Substitutions in a nanobody against a yjgF-family protein

The most distinctive feature of the site studied here was a phenylalanine followed directly by a proline and a glycine, a greasy, nearly uncharged patch on a helical part of the target. Acidic residues lay towards its edges, so a binder had to satisfy both an apolar centre and a charged rim. The target was a putative translation initiation inhibitor of the yjgF family, from Pseudomonadota; the sequence may be one domain of it. The binder was a nanobody, a single antibody domain that makes most of its contacts through three loops, CDR1 to CDR3. Every structure and every binding outcome described below was computed, and none was measured.

Target sequence: MYLAGQIAEDTDQDITGQTREVLGHIDCLLKEANSNKAHLLSVQIYISDMIHFPGMNAVWDSWVAEDNTPPRATVEAKLANPACLVEIVVIAAQRS
Starting nanobody: EVQLLESGGGLVQPGGSLRLSCAASGRTDSIYVMAWFRQAPGKERELVSEISRGGKTNYADSVKGRFTISRDNSKNTLYLQMNSLKPEDTAVYYCNAYAKRGIPLPSYWGQGTLVTVSS

In silico complex, binder last:
């Protein structure tokens, strides 16, 4: 199951706030698809500047499932909306 | 390998100032981003400020205008100038660094320095 890239709607937030919002969107979408973060297969993270890596990663580390740490890649990229600091794309397994 | 050692913590009254230092040693030429985090008792570790090798900075909203992050690349040292301290700034402060290469990117943490803001 492939989710569209998730971004924060409130782009006035700092990197910590935007990352929390994005992960919250992912939680909701996974739940709607009868899945959860323990079933993540692949994660791609885009940050607008590498300066954001420590703040983004701290939020990620507190969110990720203890019993399933998915493969993750993080790259710096110019995001479509310049106010977006982070975008996250996930692939997850469905629960049956 | 990179080793990080924080110093400069202590007891200070509200409204006071402290300057934290983080000395980096080892293969420091690979360090790209450095940051300060803090953890108050019973709370999750939170980002305070971050700085790139080129000197670009970022701050948590709770510390903007009061804290200043800086780094001295010739001494491989990260600083945090903390002014107008409040009791809610009481925490163990941690130095954090990320290297530019590796999958996953290697990260390094110091052992922390305690800051107590109390009257």

Residues were numbered sequentially along each chain as shown. In the starting model, the nanobody's Y98 (CDR3) lay against the target's F53, P54 and N57 and hydrogen-bonded to N57. L105 (CDR3) touched F53, and Y32 (CDR1) touched M50. V33 and A35 (CDR1) met P54, V33 also reaching I51. The framework residues F37 and L47 contacted P54 and A58, and G55, respectively. In CDR2, E50 touched I51 and hydrogen-bonded to the backbone of G55, while K56 formed a salt bridge with D49. The binder's D61 sat near the target's D14, a pairing of like charges. Each mutant below was compared with the reference, meaning the best design up to that point.

1. The first mutant carried N58Y in CDR2. The asparagine made only slight contact with the target's I15, I51 and H52. The substitution was predicted to be beneficial, and the mutant became the reference. Y58 lay against D14, I15, I51 and H52 and hydrogen-bonded to the backbone of I15; nearby, E50 now also touched P54, and D61 touched D14. A likely reason is that the larger aromatic side chain covered more of this edge while keeping a polar group.

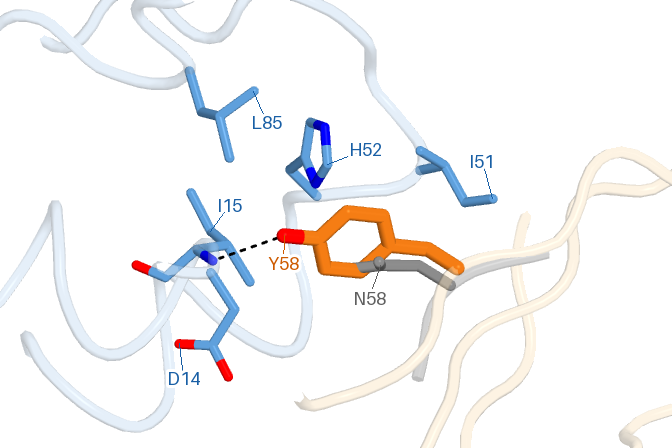
Close-up of N58Y, with the old side chain in gray, the new one in orange and the target's D14, I15, I51, H52 and L85 in blue. Dashes in these pictures mark polar contacts in a single prediction; the text goes by what most predictions agree on, which may be fewer bonds.

2. Y98W replaced one aromatic residue of CDR3 with a larger one. In the reference, Y98 rested on F53 and P54 and hydrogen-bonded to N57. Predicted affinity was far lower, and the reference was kept. The model gave no reliable placement for W98, so its contacts cannot be described. Tryptophan's greater bulk and the loss of the tyrosine hydroxyl may both have counted against it.

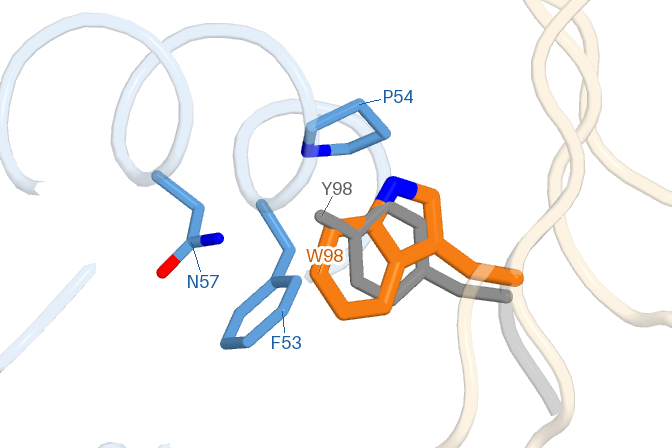
Close-up of Y98W, with the target's F53, P54 and N57.

3. The next mutant had T57P, in CDR2, where the threonine only grazed I51. The model ranked it far lower, and the substitution was not carried forward. No dependable pose was obtained for P57. So slight a contact does not explain so large a drop; proline's rigid ring may have disturbed the loop around it.

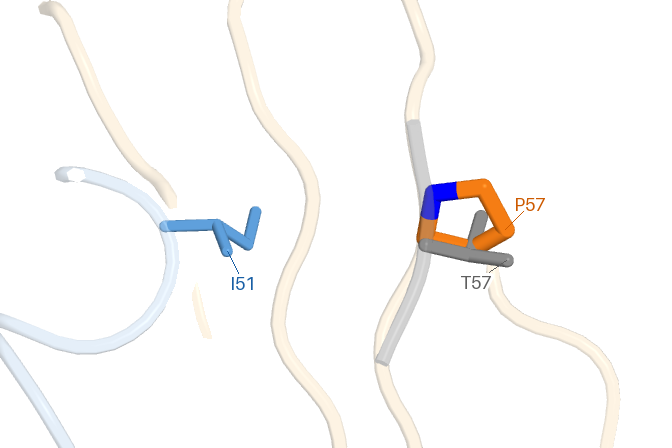
Close-up of T57P, with the target's I51.

4. Y98R put a positively charged side chain at the position where Y98 touched F53 and P54 and hydrogen-bonded to N57. This mutant was a much poorer predicted binder, and the reference stood. The arrangement of R98 was left unresolved. One plausible cause is that a charged, non-aromatic chain was poorly matched to the apolar surface of F53 and P54.

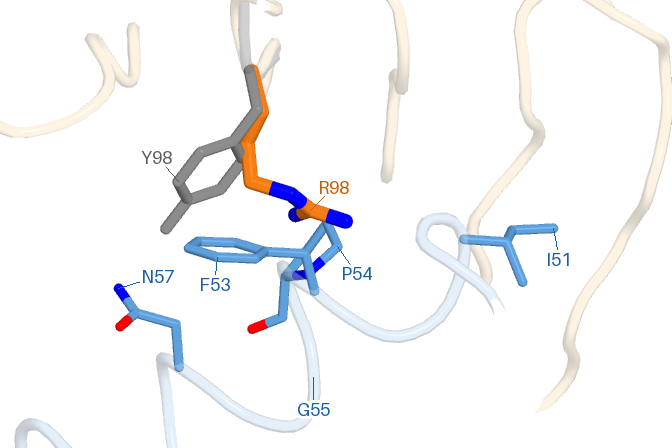
Close-up of Y98R, laid onto the earlier design's pose, with the target's I51, F53, P54, G55 and N57.

5. L105N exchanged an apolar CDR3 residue, which lay against F53, for a polar one. The substitution was predicted to be strongly deleterious and was dropped. N105 kept no steady contact with the target. Elsewhere, L47 no longer touched G55 and Y58 lost both its contact with I15 and its hydrogen bond to that residue's backbone, although Y98 gained contact with M50. The polar amide was probably a poor partner for the phenylalanine ring.

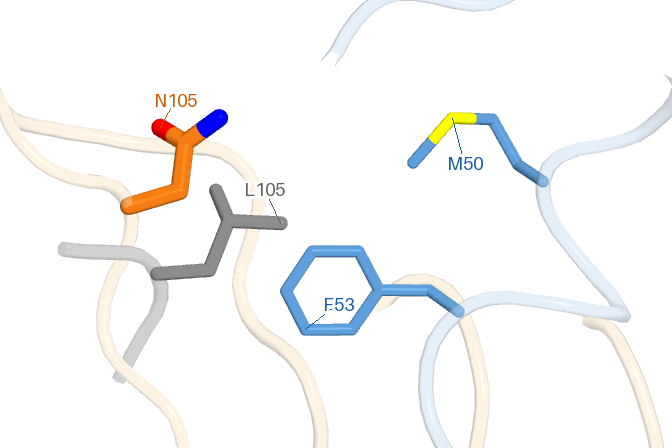
Close-up of L105N, with the target's M50 and F53.

6. Y98F removed only the hydroxyl group from Y98, whose ring sat on F53 and P54 and whose side chain hydrogen-bonded to N57. The mutant was far less likely to bind, by the model, and the reference was unchanged. F98 had no trustworthy pose. Since phenylalanine is otherwise so similar to tyrosine, the result suggests that the hydroxyl, and with it the hydrogen bond to N57, mattered here. W98 and R98 lacked that hydroxyl too.

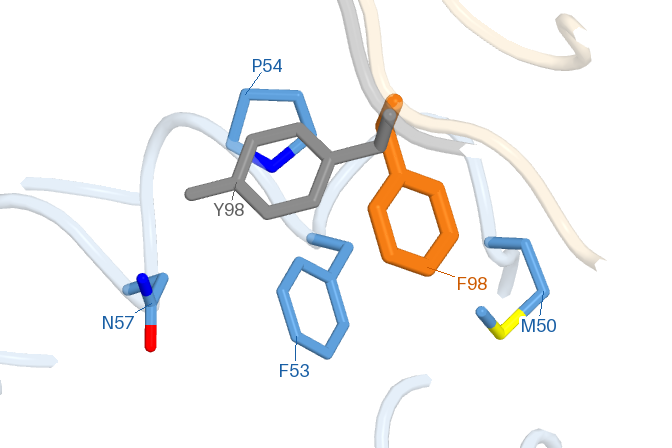
Close-up of Y98F, with the target's M50, F53, P54 and N57.

7. N96S shortened a polar side chain at the start of CDR3 that made only marginal contact with P54. It ranked far lower than the reference and was not kept. The position of S96 could not be assigned with confidence. The contacts do not explain the size of the effect; the asparagine may have served the nanobody's own loop more than the target.

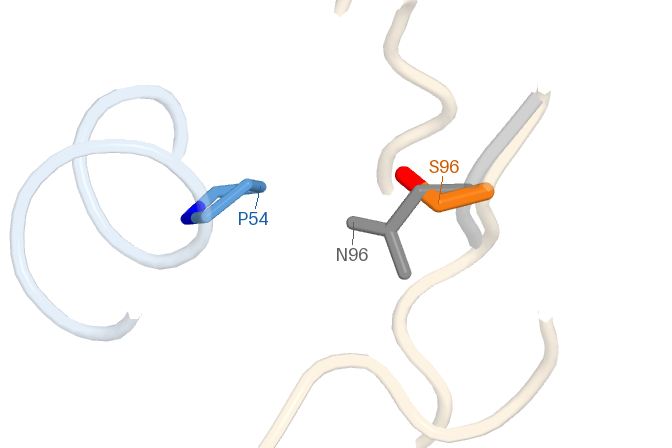
Close-up of N96S, laid onto the earlier design's pose, with the target's P54.

8. Y32F took the hydroxyl from the CDR1 tyrosine, which touched M50. Predicted affinity was far higher, and this mutant became the new reference. F32 kept its contact with M50 and added one with F53. A purely apolar ring probably suited these two apolar neighbours better than one bearing a polar group.

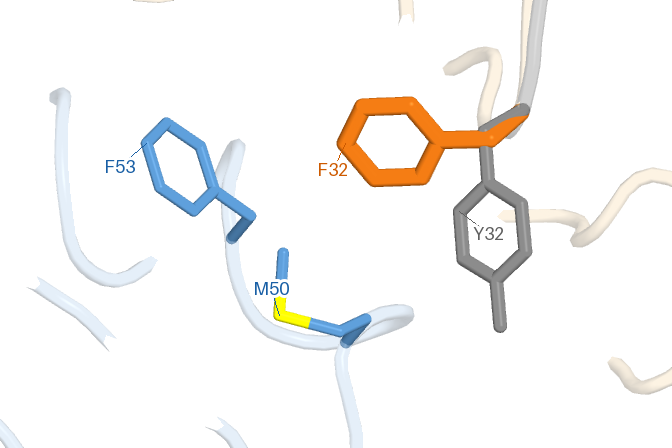
Close-up of Y32F, with the target's M50 and F53.

9. V33R placed a long, positively charged side chain in CDR1, where V33 lay against I51 and P54. By the model this was a far poorer binder, and F32 was carried on without it. R33 was not confidently placed. Arginine's size and charge were both likely to be unwelcome where a compact apolar side chain had met apolar residues.

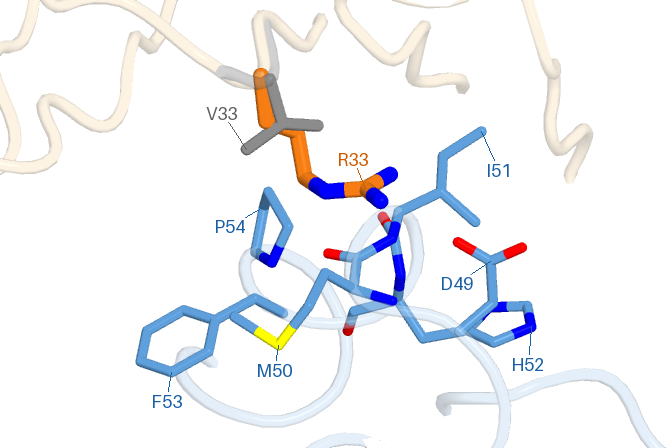
Close-up of V33R, laid onto the earlier design's pose, with the target's D49, M50, I51, H52, F53 and P54.

10. Y58D returned to the CDR2 position of the first mutant. Y58 touched D14, I15, I51 and H52 and hydrogen-bonded to the backbone of I15. The substitution was predicted to be neutral, and the reference retained its tyrosine. D58 gave up the broad contact but hydrogen-bonded to H52. That new polar interaction may have compensated for the lost aromatic surface.

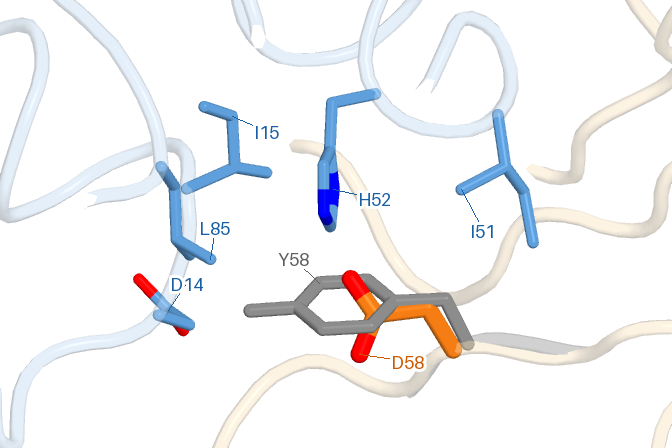
Close-up of Y58D, with the target's D14, I15, I51, H52 and L85.

11. E50F replaced an acidic CDR2 residue that touched I51 and P54 and hydrogen-bonded to the backbone of G55. The mutant ranked far below the reference, which was retained. No reliable pose emerged for F50. Although its neighbours were partly apolar, phenylalanine cannot make a side-chain hydrogen bond of the kind E50 made to G55, and this loss is a reasonable explanation.

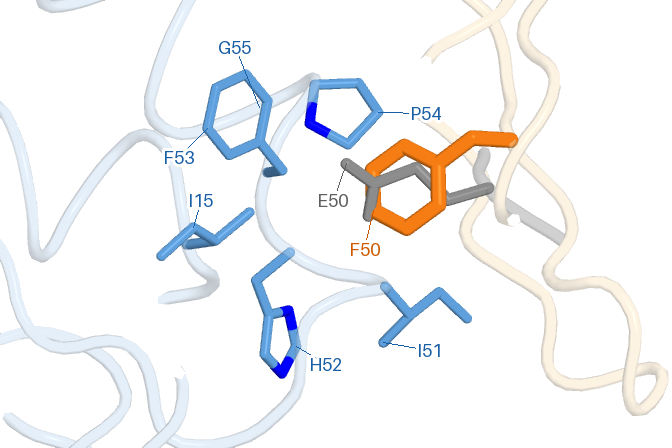
Close-up of E50F, with the target's I15, I51, H52, F53, P54 and G55.

12. K56T shortened a CDR2 side chain that touched D49 and I51 and formed a salt bridge with D49. Predicted affinity was lower, and the lysine stayed in the reference. T56 still touched I51, and L47 gained contact with T16, but the contact with D49 was gone. Threonine carries no charge to pair with the aspartate, which probably accounts for the result.

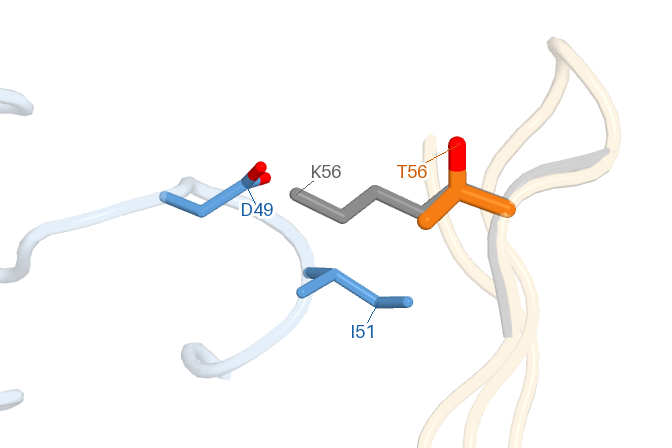
Close-up of K56T, with the target's D49 and I51.

13. Y58N restored the original CDR2 asparagine in place of Y58, which touched D14, I15, I51 and H52 and hydrogen-bonded to the backbone of I15. This was a poorer predicted binder, so Y58 remained. N58 again made only faint contact with I15, I51 and H52. The smaller side chain probably left this edge undercovered, and unlike D58 it showed no hydrogen bond to H52 in return.

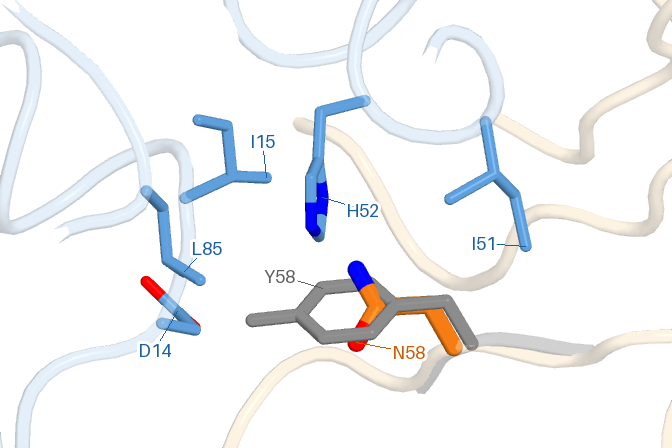
Close-up of Y58N, with the target's D14, I15, I51, H52 and L85.

14. N96V put an apolar, branched side chain at the CDR3 position where N96 brushed against P54. The model judged it strongly deleterious, and the reference was left as it was. V96 had no well-defined pose. The target contacts again offer no explanation; with S96 also ranking far lower, the position may have needed asparagine itself, perhaps for the loop's own structure.

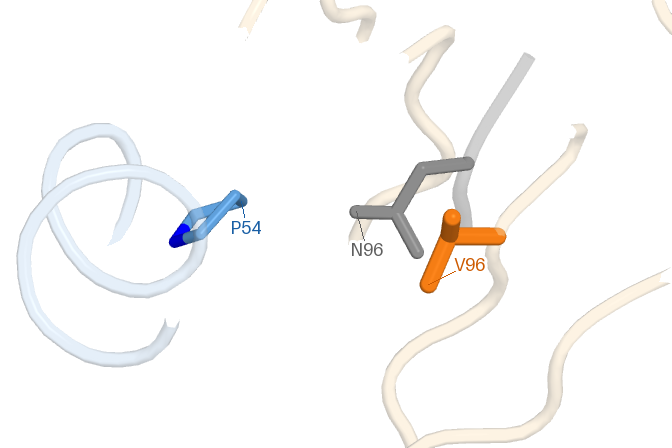
Close-up of N96V, with the target's P54.

15. S52Q lengthened a small polar residue of CDR2 that had little contact beyond the edge of I51. The mutant was much less likely to bind, according to the model, and was set aside. Q52 could not be placed reliably. Glutamine has similar polarity but is considerably larger, so a shortage of space is the simplest guess.

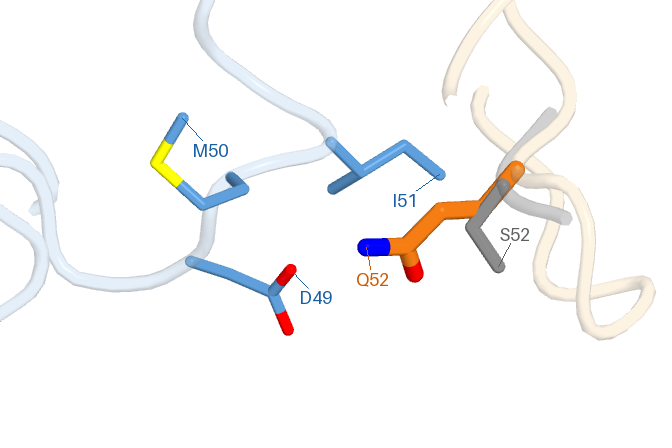
Close-up of S52Q, with the target's D49, M50 and I51.

16. V33N exchanged the CDR1 valine, in contact with I51 and P54, for a polar residue of comparable size. It was a far poorer predicted binder, and V33 was kept. N33 lacked a confident position. As R33 had also ranked far lower, polarity seems a likely common fault at this apolar contact.

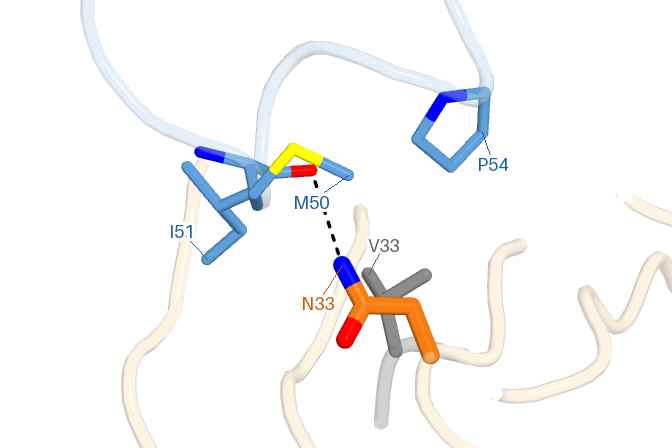
Close-up of V33N, with the target's M50, I51 and P54.

17. L105F replaced the CDR3 leucine, which lay against F53, with an aromatic residue. The mutant ranked higher and became the reference. F105 kept the contact with F53 and also reached M50. The larger apolar side chain probably covered more of this greasy surface, whereas the polar N105 had lost its hold on it.

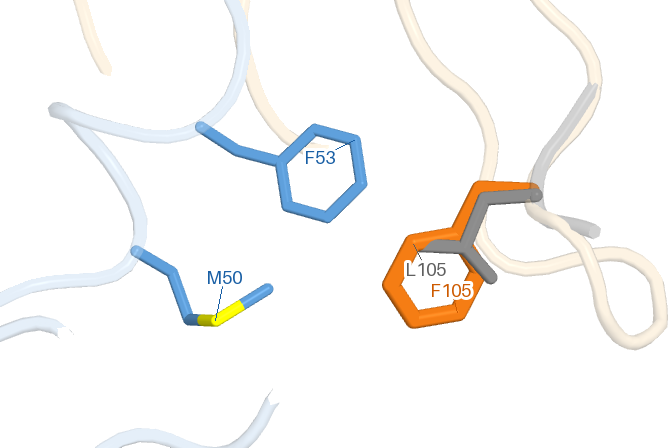
Close-up of L105F, with the target's M50 and F53.

18. S52T added a methyl group to the CDR2 serine, which in the current reference lay against I51. Predicted affinity was essentially unchanged, and the serine was kept. T52 touched I51 just as S52 had. The small increase in size was apparently accommodated, unlike the longer glutamine.

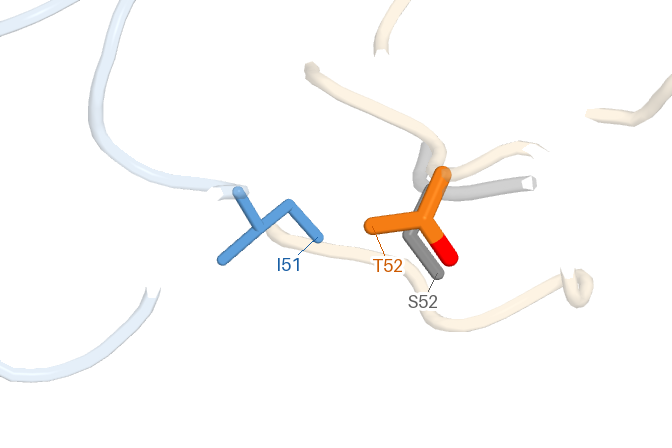
Close-up of S52T, with the target's I51.

The best design overall was therefore the starting nanobody with N58Y/Y32F/L105F, predicted to bind far better than the start.

Final nanobody: EVQLLESGGGLVQPGGSLRLSCAASGRTDSIFVMAWFRQAPGKERELVSEISRGGKTYYADSVKGRFTISRDNSKNTLYLQMNSLKPEDTAVYYCNAYAKRGIPFPSYWGQGTLVTVSS

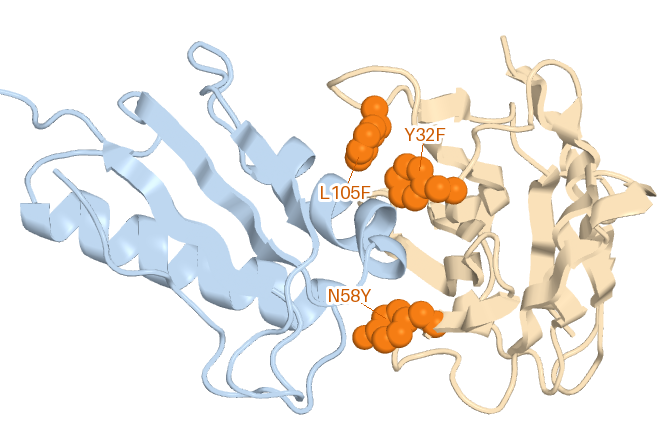
The whole final complex, with the target in pale blue, the binder in pale orange and the side chains that differ from the start as orange spheres.

In its confidently modelled interface, F32 and F105 both touched M50 and F53, while Y98 kept its hydrogen bond to N57. D61 hydrogen-bonded to D14 through its backbone and to the backbone of D14 through its side chain, even though the two acidic groups remained close.

What this target wanted from a binder, according to the predictions, was first an apolar, aromatic cover for M50 and F53. Phenylalanine was favoured at binder positions 32 and 105, and a polar residue at 105 was disfavoured. Position 33, facing I51 and P54, favoured a compact apolar valine over arginine or asparagine. Position 98 was stricter: tyrosine was favoured over tryptophan, phenylalanine and arginine, which points to a need for both the ring and the hydroxyl that reached N57.

Around this centre, polar groups had specific work to do. An acidic E50 was favoured for its hydrogen bond to the backbone of G55, and a positive charge at 56 for pairing with D49. Position 58 was more flexible, with tyrosine and aspartate ranking alike and asparagine lower. Position 52 called for a small side chain, serine or threonine, and not glutamine. The predictions also advised against replacing N96 with serine or valine, or T57 with proline, although the target contacts did not show why. A35, F37, L47 and D61 also met the target but were never varied, so their own contributions remain open.